# Reshaping an antibody Fv against acylphosphatase

Our target was acylphosphatase from *Corynebacterium glutamicum*: MEKVRLTAFVHGHVQGVGFRWWTTSQARELKLAGSASNLSDGRVCVVAEGPQTQCEELLRRLKENPSSYRRPGHVDTVIEQWGEPRDVEGFVER

Our starting Fv, numbered sequentially along each chain: VH: EVQLVESGGGLVQPGRSLRLSCTASGFTFSNDWMDWVRQAPGKGLEWVAEIRGKANRHHTEYAESVKGRFTISRDDSKSIVYLQMNSLRTEDTALYYCTRNDEGAPGYSDYEYDIVWGKGTTVTVSS VL: DIQMTQSPSSVSASVGDRVTITCRASQSVIIILNWYQQKPGKAPKLLIYKASNLQSGVPSRFSGSGSGTDFTLTISSLQPEDFASYFCQQLDKSPLTFGGGTKVEME

The predicted pose of the binder on its target:
Amino acid sequence: MEKVRLTAFVHGHVQGVGFRWWTTSQARELKLAGSASNLSDGRVCVVAEGPQTQCEELLRRLKENPSSYRRPGHVDTVIEQWGEPRDVEGFVER
Amino acid sequence: EVQLVESGGGLVQPGRSLRLSCTASGFTFSNDWMDWVRQAPGKGLEWVAEIRGKANRHHTEYAESVKGRFTISRDDSKSIVYLQMNSLRTEDTALYYCTRNDEGAPGYSDYEYDIVWGKGTTVTVSS
Amino acid sequence: DIQMTQSPSSVSASVGDRVTITCRASQSVIIILNWYQQKPGKAPKLLIYKASNLQSGVPSRFSGSGSGTDFTLTISSLQPEDFASYFCQQLDKSPLTFGGGTKVEME
Repeated sequence: MEKVRLTAFVHGHVQGVGFRWWTTSQARELKLAGSASNLSDGRVCVVAEGPQTQCEELLRRLKENPSSYRRPGHVDTVIEQWGEPRDVEGFVER
Repeated sequence: EVQLVESGGGLVQPGRSLRLSCTASGFTFSNDWMDWVRQAPGKGLEWVAEIRGKANRHHTEYAESVKGRFTISRDDSKSIVYLQMNSLRTEDTALYYCTRNDEGAPGYSDYEYDIVWGKGTTVTVSS
Repeated sequence: DIQMTQSPSSVSASVGDRVTITCRASQSVIIILNWYQQKPGKAPKLLIYKASNLQSGVPSRFSGSGSGTDFTLTISSLQPEDFASYFCQQLDKSPLTFGGGTKVEME
């Protein structure tokens, strides 16, 4: 399976609301590796590695308004970047 | 102690309206997700509606069977959740429970997760 | 919508028996699945959250297991107070559907 790396910067009311936990749960369901990290400016940085279709689905779930997956908080904007995998293992909150 | 008390149930004719209230006490209300769940006599549980907390801008969701007829709302200053039920049908006959879900994201908090149920209020729709 | 198929619909059992109840989801992965106990005339009570976590104050004879689409509630040694109805609920995606319920009755 061809792997890709998604880096998504999520803007909104996304810290202190369970968003990283939710993102981790979604990514693990999709069998993706990576992380969800709070940034000091209030954003969350989501890194996901795995098959392109699964990374695209995670991105779709992050962008969807209203969320059909009970996403906590409120997402205003998602800015994504695509890159080469670094072969990380597991999906963690940071 | 966390408590939920439902009220406003009663006997009504089909096509009429009824407004249920759920009063919460013993916890900080504004960030919790609140749901209505109903149980028809002798039947199982059916989720009806949810209103999310302030951090989720009070987003609402409805079961397809009630969409367009029922409206969930909340008044955080009074710690009350409402269910406005319009165009009632006989199949809406049920015991209606209010429930509290701790922010909808049970793995996030450092404190103990729980889902609190009220005692329910009965709605009977018959001619 | 995620359909939750719960089985069996009823079981007759004696005190001391091991009772197993299953829920199967119509979609591939459920992460947040709760189990409830309901006695006649009472509101449901949370037993297990997120498939396998025992709620505070619930006896250790109750356990939950499973992931993905198949989930199990087990009562390892049935007690007289355990005769009740049991329901699963998925909380991953609206509508937050319940299983059809399982009535555990005294044999």

Every structure and binding outcome here was computed rather than measured.

## H:G107Y + H:Y108S

When we introduced H:G107Y + H:Y108S, what we saw was steady predicted binding. (H: and L: mark the binder's heavy and light chains; unprefixed residues are the target's.) These swaps moved a tyrosine one place along CDR-H3. Neither design docked convincingly, so the start remained our baseline.

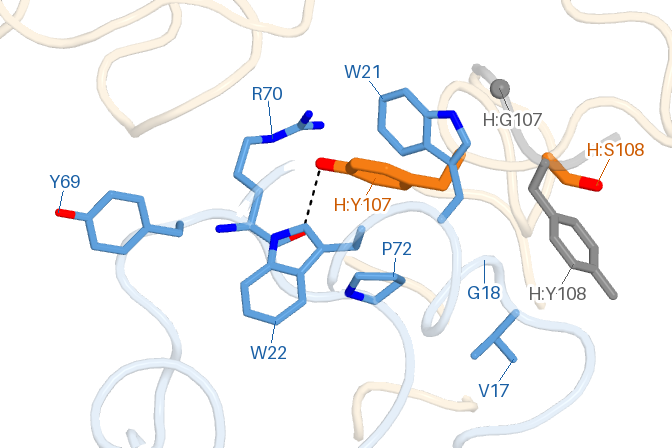
H:G107Y + H:Y108S with Trp21 and Arg70, showing old side chains in gray, new in orange and target residues in blue. In every panel, a dashed line is a polar contact in that particular model; the text goes by what most predictions agree on, which may be fewer bonds.

## H:A55D + H:N56S

Here was the call for H:A55D + H:N56S: predicted binding was up. A credible pose emerged. In CDR-H2, H:Asp55 rested against His13 and Val17, making a backbone hydrogen bond to His13, while the small hydroxyl of H:Ser56 bonded to Gly73's backbone. Either swap could have been responsible, and both entered the baseline.

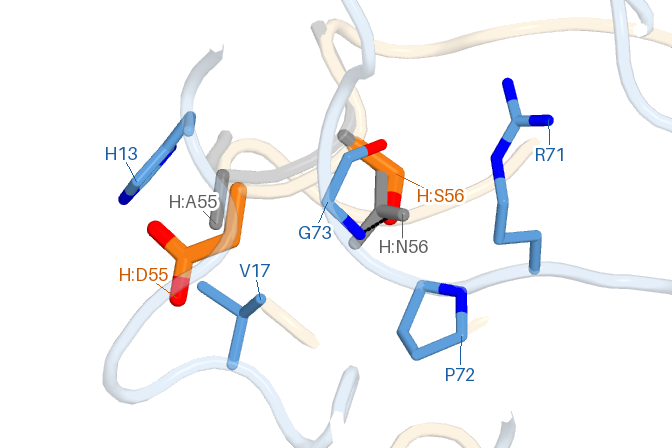
H:A55D + H:N56S with His13, Val17 and Gly73.

## H:S56D + H:H59M + L:I31Y

It was through H:S56D + H:H59M + L:I31Y that the binder next changed, and its predicted affinity fell. H:Asp56 lost the Gly73 bond and leaned on Pro66, which H:Met59 only grazed. In CDR-L1, the bulkier L:Tyr31 traded Ser25 for Trp21 and Trp22. The pose shifted, and heavy-chain contacts with Arg70 through Pro72 were lost, plausibly outweighing the new ones. We kept the baseline.

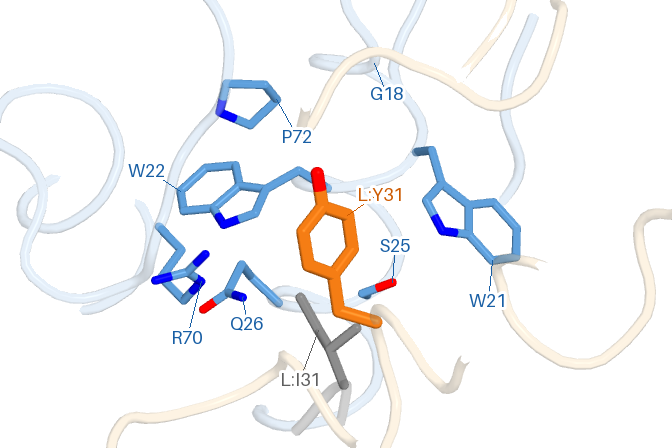
L:I31Y with Trp21, Trp22 and Ser25.

## H:E103I + H:G107Y + L:D92Y

For H:E103I + H:G107Y + L:D92Y, the computed binding outlook was likely positive. Three marginal contacts filled out. In CDR-H3, H:Ile103 packed against Arg70, and H:Tyr107 covered Val17 and Gly18. In CDR-L3, L:Tyr92 lay against Tyr69 and hydrogen-bonded to the helical residues Gln26, Glu29 and Arg61. The added packing may have helped, and all three swaps were carried forward.

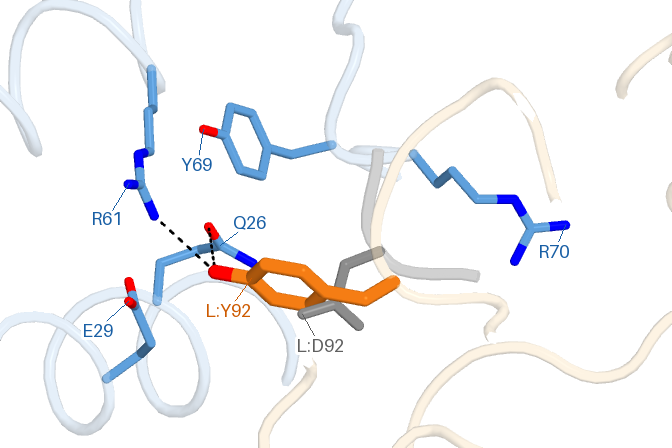
L:D92Y with Gln26, Glu29, Arg61 and Tyr69.

## H:E50Q + H:D55S + H:R57Y

The modelled interaction made by the H:E50Q + H:D55S + H:R57Y mutant lost strength against the baseline. Neutral side chains removed two salt bridges, H:Glu50 to Arg70 and H:Arg57 to Asp76. H:Ser55 made a backbone hydrogen bond to His13 but gave up packing there and on Val17. Lost charge pairing was a plausible cause, and the baseline stood.

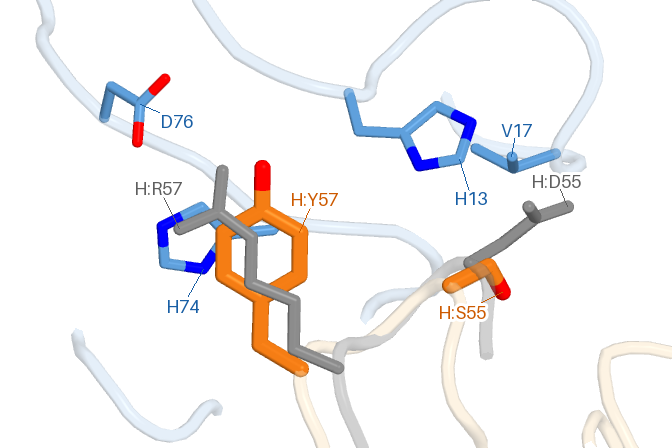
H:D55S + H:R57Y with His13, His74 and Asp76.

## H:N101E + L:I32F

Following H:N101E + L:I32F, the complex was predicted to be more stable. Where asparagine had hardly reached Arg70, the longer, charged H:Glu101 formed a salt bridge, giving that arginine a second acidic partner. The ring of L:Phe32 settled on helical Trp21 and Ser25, where isoleucine had only brushed Trp21. Both joined the baseline.

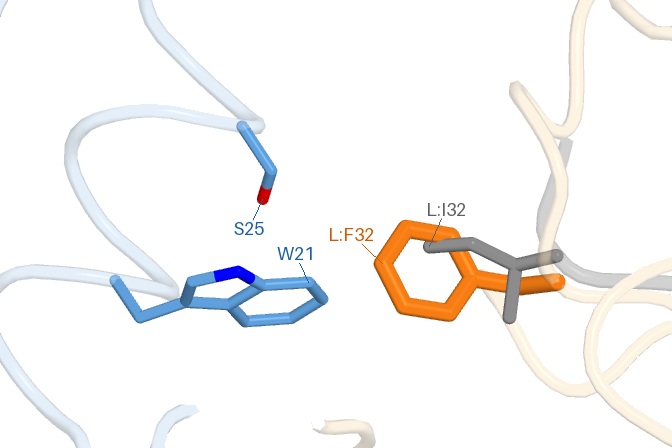
L:I32F with Trp21 and Ser25.

## H:R57Y + H:S109P + L:S94V

When we introduced H:R57Y + H:S109P + L:S94V, we saw tighter predicted binding. H:Tyr57 surrendered the Asp76 salt bridge and His74 hydrogen bond but lay against both His13 and His74. L:Val94 preserved serine's packing and backbone bond with Ser68. H:Pro109 made no lasting contact, though it may have stiffened CDR-H3. The contacts did not clearly explain the gain. We kept all three.

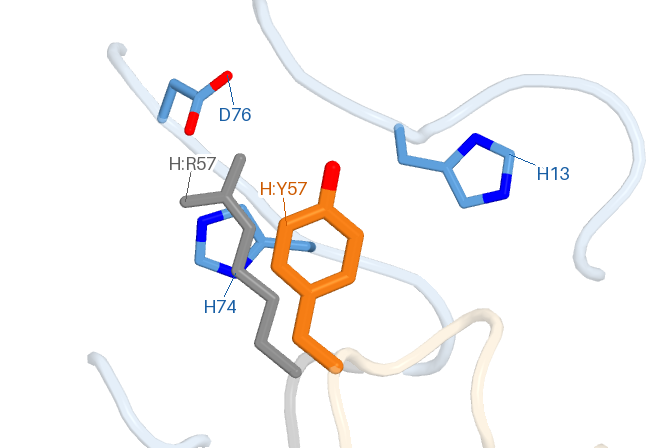
H:R57Y with His13, His74 and Asp76.

## H:G104A + H:P106L + L:I30G

Here was the call for H:G104A + H:P106L + L:I30G: predicted binding was up. All three new residues merely skimmed the target, and the packing of H:Pro106 on Gly18 and L:Ile30 on Ser25 and Glu29 disappeared. The benefit may have been indirect: H:Tyr107 gained Trp22 and a hydrogen bond to Arg70's backbone, while H:Trp33 reached Arg71. This became the baseline.

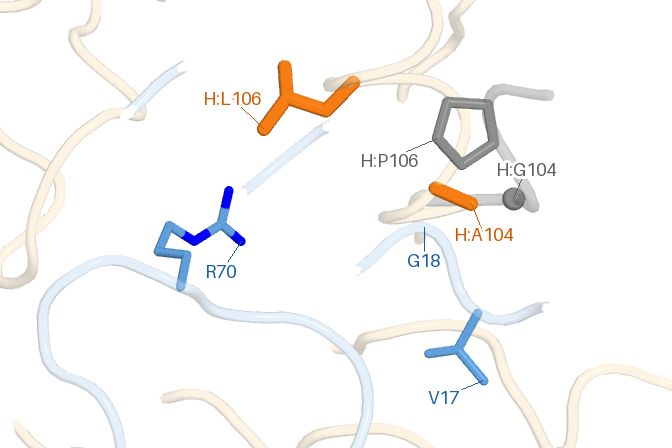
H:G104A + H:P106L with Val17, Gly18 and Arg70, the old binder overlaid on the new pose.

## H:Y107V + L:G30K

Through H:Y107V + L:G30K the binder changed again, and its predicted affinity held steady. H:Val107 touched Gly18 and Trp22 but lost Trp21, Pro72 and the Arg70 bond. L:Lys30 stretched along Ser25 and Glu29, perhaps compensating. Neither swap was kept.

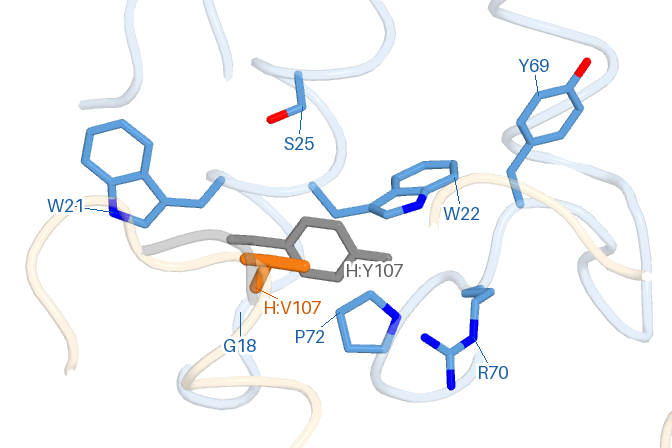
H:Y107V with Gly18, Trp21, Trp22 and Arg70.

## H:E101N + L:F32I + L:V94A

For H:E101N + L:F32I + L:V94A, the computed binding outlook was strongly negative. The two reversions removed an Arg70 salt bridge and most of the contact with Ser25. The smaller L:Ala94 held its backbone bond to Ser68 but no longer packed there. H:Tyr107 also lost its Arg70 bond. Weakening several anchors together probably explained the large drop, and the baseline stayed.

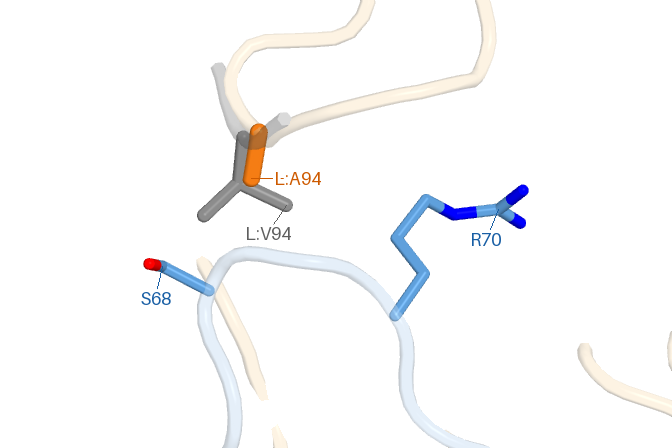
L:V94A with Ser68 and Arg70.

## H:P109S + L:Y92D

The modelled interaction made by the H:P109S + L:Y92D mutant kept the strength of the baseline. H:Ser109 lost the Trp21 contact that proline had by then acquired. L:Asp92 sat near the like-charged Glu29, yet retained Tyr69 and bonded to Gln26 instead of Arg61, which may have offset the cost. The baseline was unchanged.

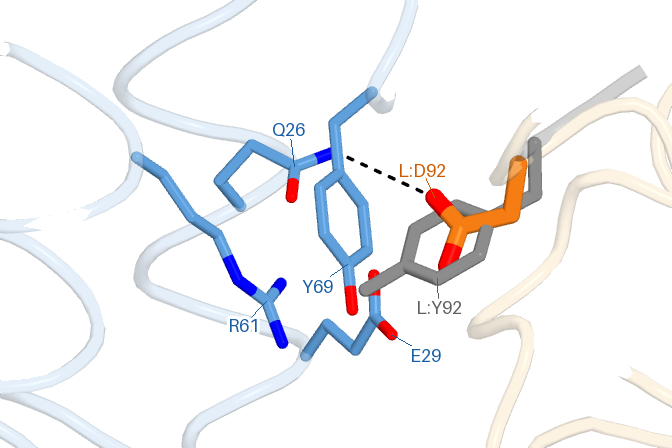
L:Y92D with Gln26, Glu29 and Tyr69.

## H:Y57R + H:Y108S + L:Y92F

Following H:Y57R + H:Y108S + L:Y92F, the predicted complex was about equally stable. H:Arg57 recovered its Asp76 salt bridge and His74 hydrogen bond, while H:Ser108 shed packing on Gly18 and Trp21. Lacking a hydroxyl, L:Phe92 lost the Arg61 bond but covered Gln26, Glu29 and Tyr69. Gains and losses may have cancelled, and nothing was carried forward.

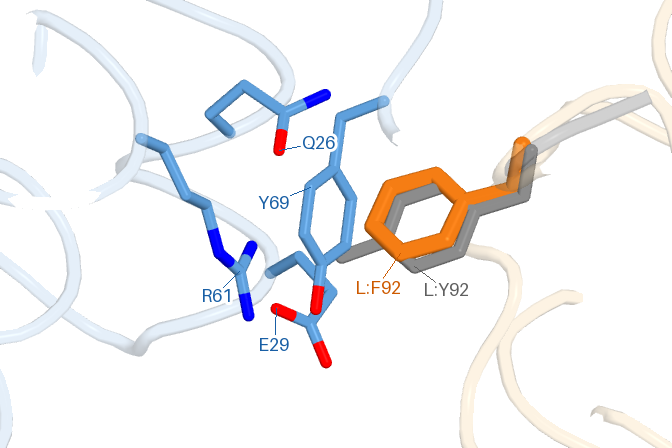
L:Y92F with Glu29, Arg61 and Tyr69.

## H:D55T + L:Y92Q

When we introduced H:D55T + L:Y92Q, we saw steady predicted binding. H:Thr55 sat on His13 and Val17 just as aspartate had, suggesting that charge was dispensable there. L:Gln92 kept Tyr69 and exchanged the Glu29 and Arg61 contacts for a Gln26 hydrogen bond. We stayed with the baseline.

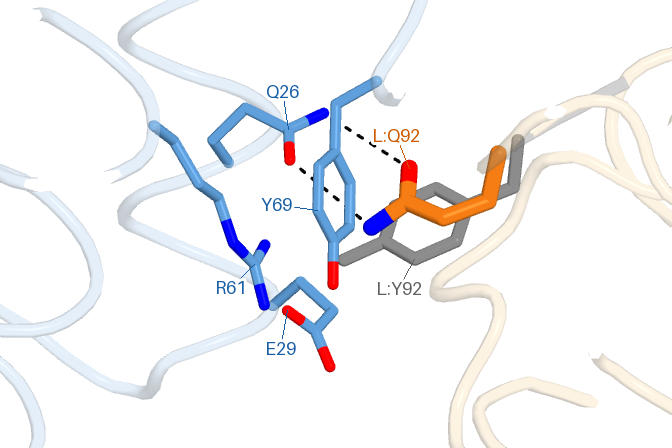
L:Y92Q with Gln26, Arg61 and Tyr69.

## H:Y57R + H:D110S

Here was the call for H:Y57R + H:D110S: predicted binding was flat. H:Arg57 again added bonds to Asp76 and His74, while H:Ser110, like the aspartate before it, had no consistent partner. Arginine and tyrosine thus looked roughly interchangeable at H:57, and the baseline held.

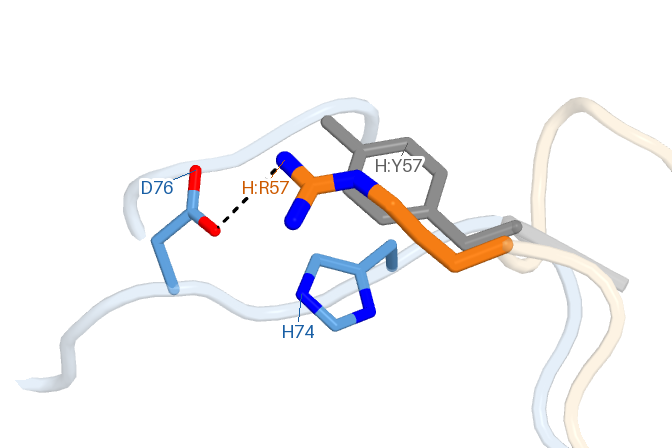
H:Y57R with His74 and Asp76.

## What this target wanted

The best design, predicted to bind far better than the start, was the baseline reached with H:G104A + H:P106L + L:I30G: VH: EVQLVESGGGLVQPGRSLRLSCTASGFTFSNDWMDWVRQAPGKGLEWVAEIRGKDSYHHTEYAESVKGRFTISRDDSKSIVYLQMNSLRTEDTALYYCTREDIAALYYPDYEYDIVWGKGTTVTVSS VL: DIQMTQSPSSVSASVGDRVTITCRASQSVGIFLNWYQQKPGKAPKLLIYKASNLQSGVPSRFSGSGSGTDFTLTISSLQPEDFASYFCQQLYKVPLTFGGGTKVEME

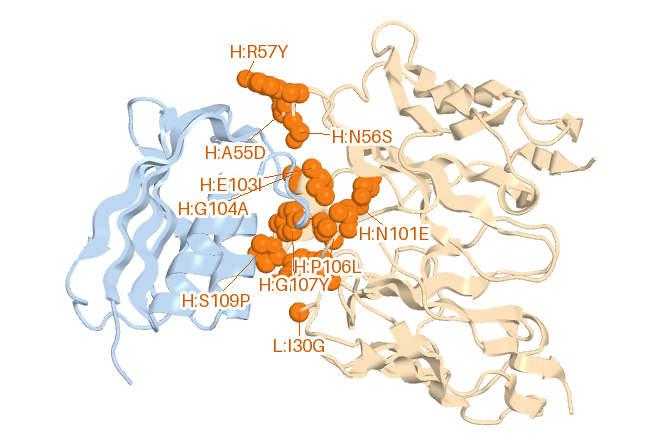
The final complex, with the target pale blue, the binder pale orange and side chains changed from the start as orange spheres.

The predictions favored surrounding target Arg70 with two acids, H:Glu50 and H:Glu101, backed by hydrophobic H:Trp33 and L:Leu96. Around that core they favored a small hydroxyl at H:56 for Gly73's backbone, an aromatic ring at L:32 against Ser25, and valine at L:94 against Ser68. Because swaps came in groups, each preference remained an inference.

Other positions appeared more forgiving. H:55 accepted aspartate or threonine, H:57 tyrosine or arginine, and H:107 tyrosine or, alongside L:Lys30, valine. L:92 took aromatic or polar side chains that stayed against Tyr69.

The predictions argued against combinations that neutralized either of Arg70's acidic partners, trimmed the packing at L:32 and L:94, or added bulk at L:31 while sacrificing the Gly73 hydrogen bond.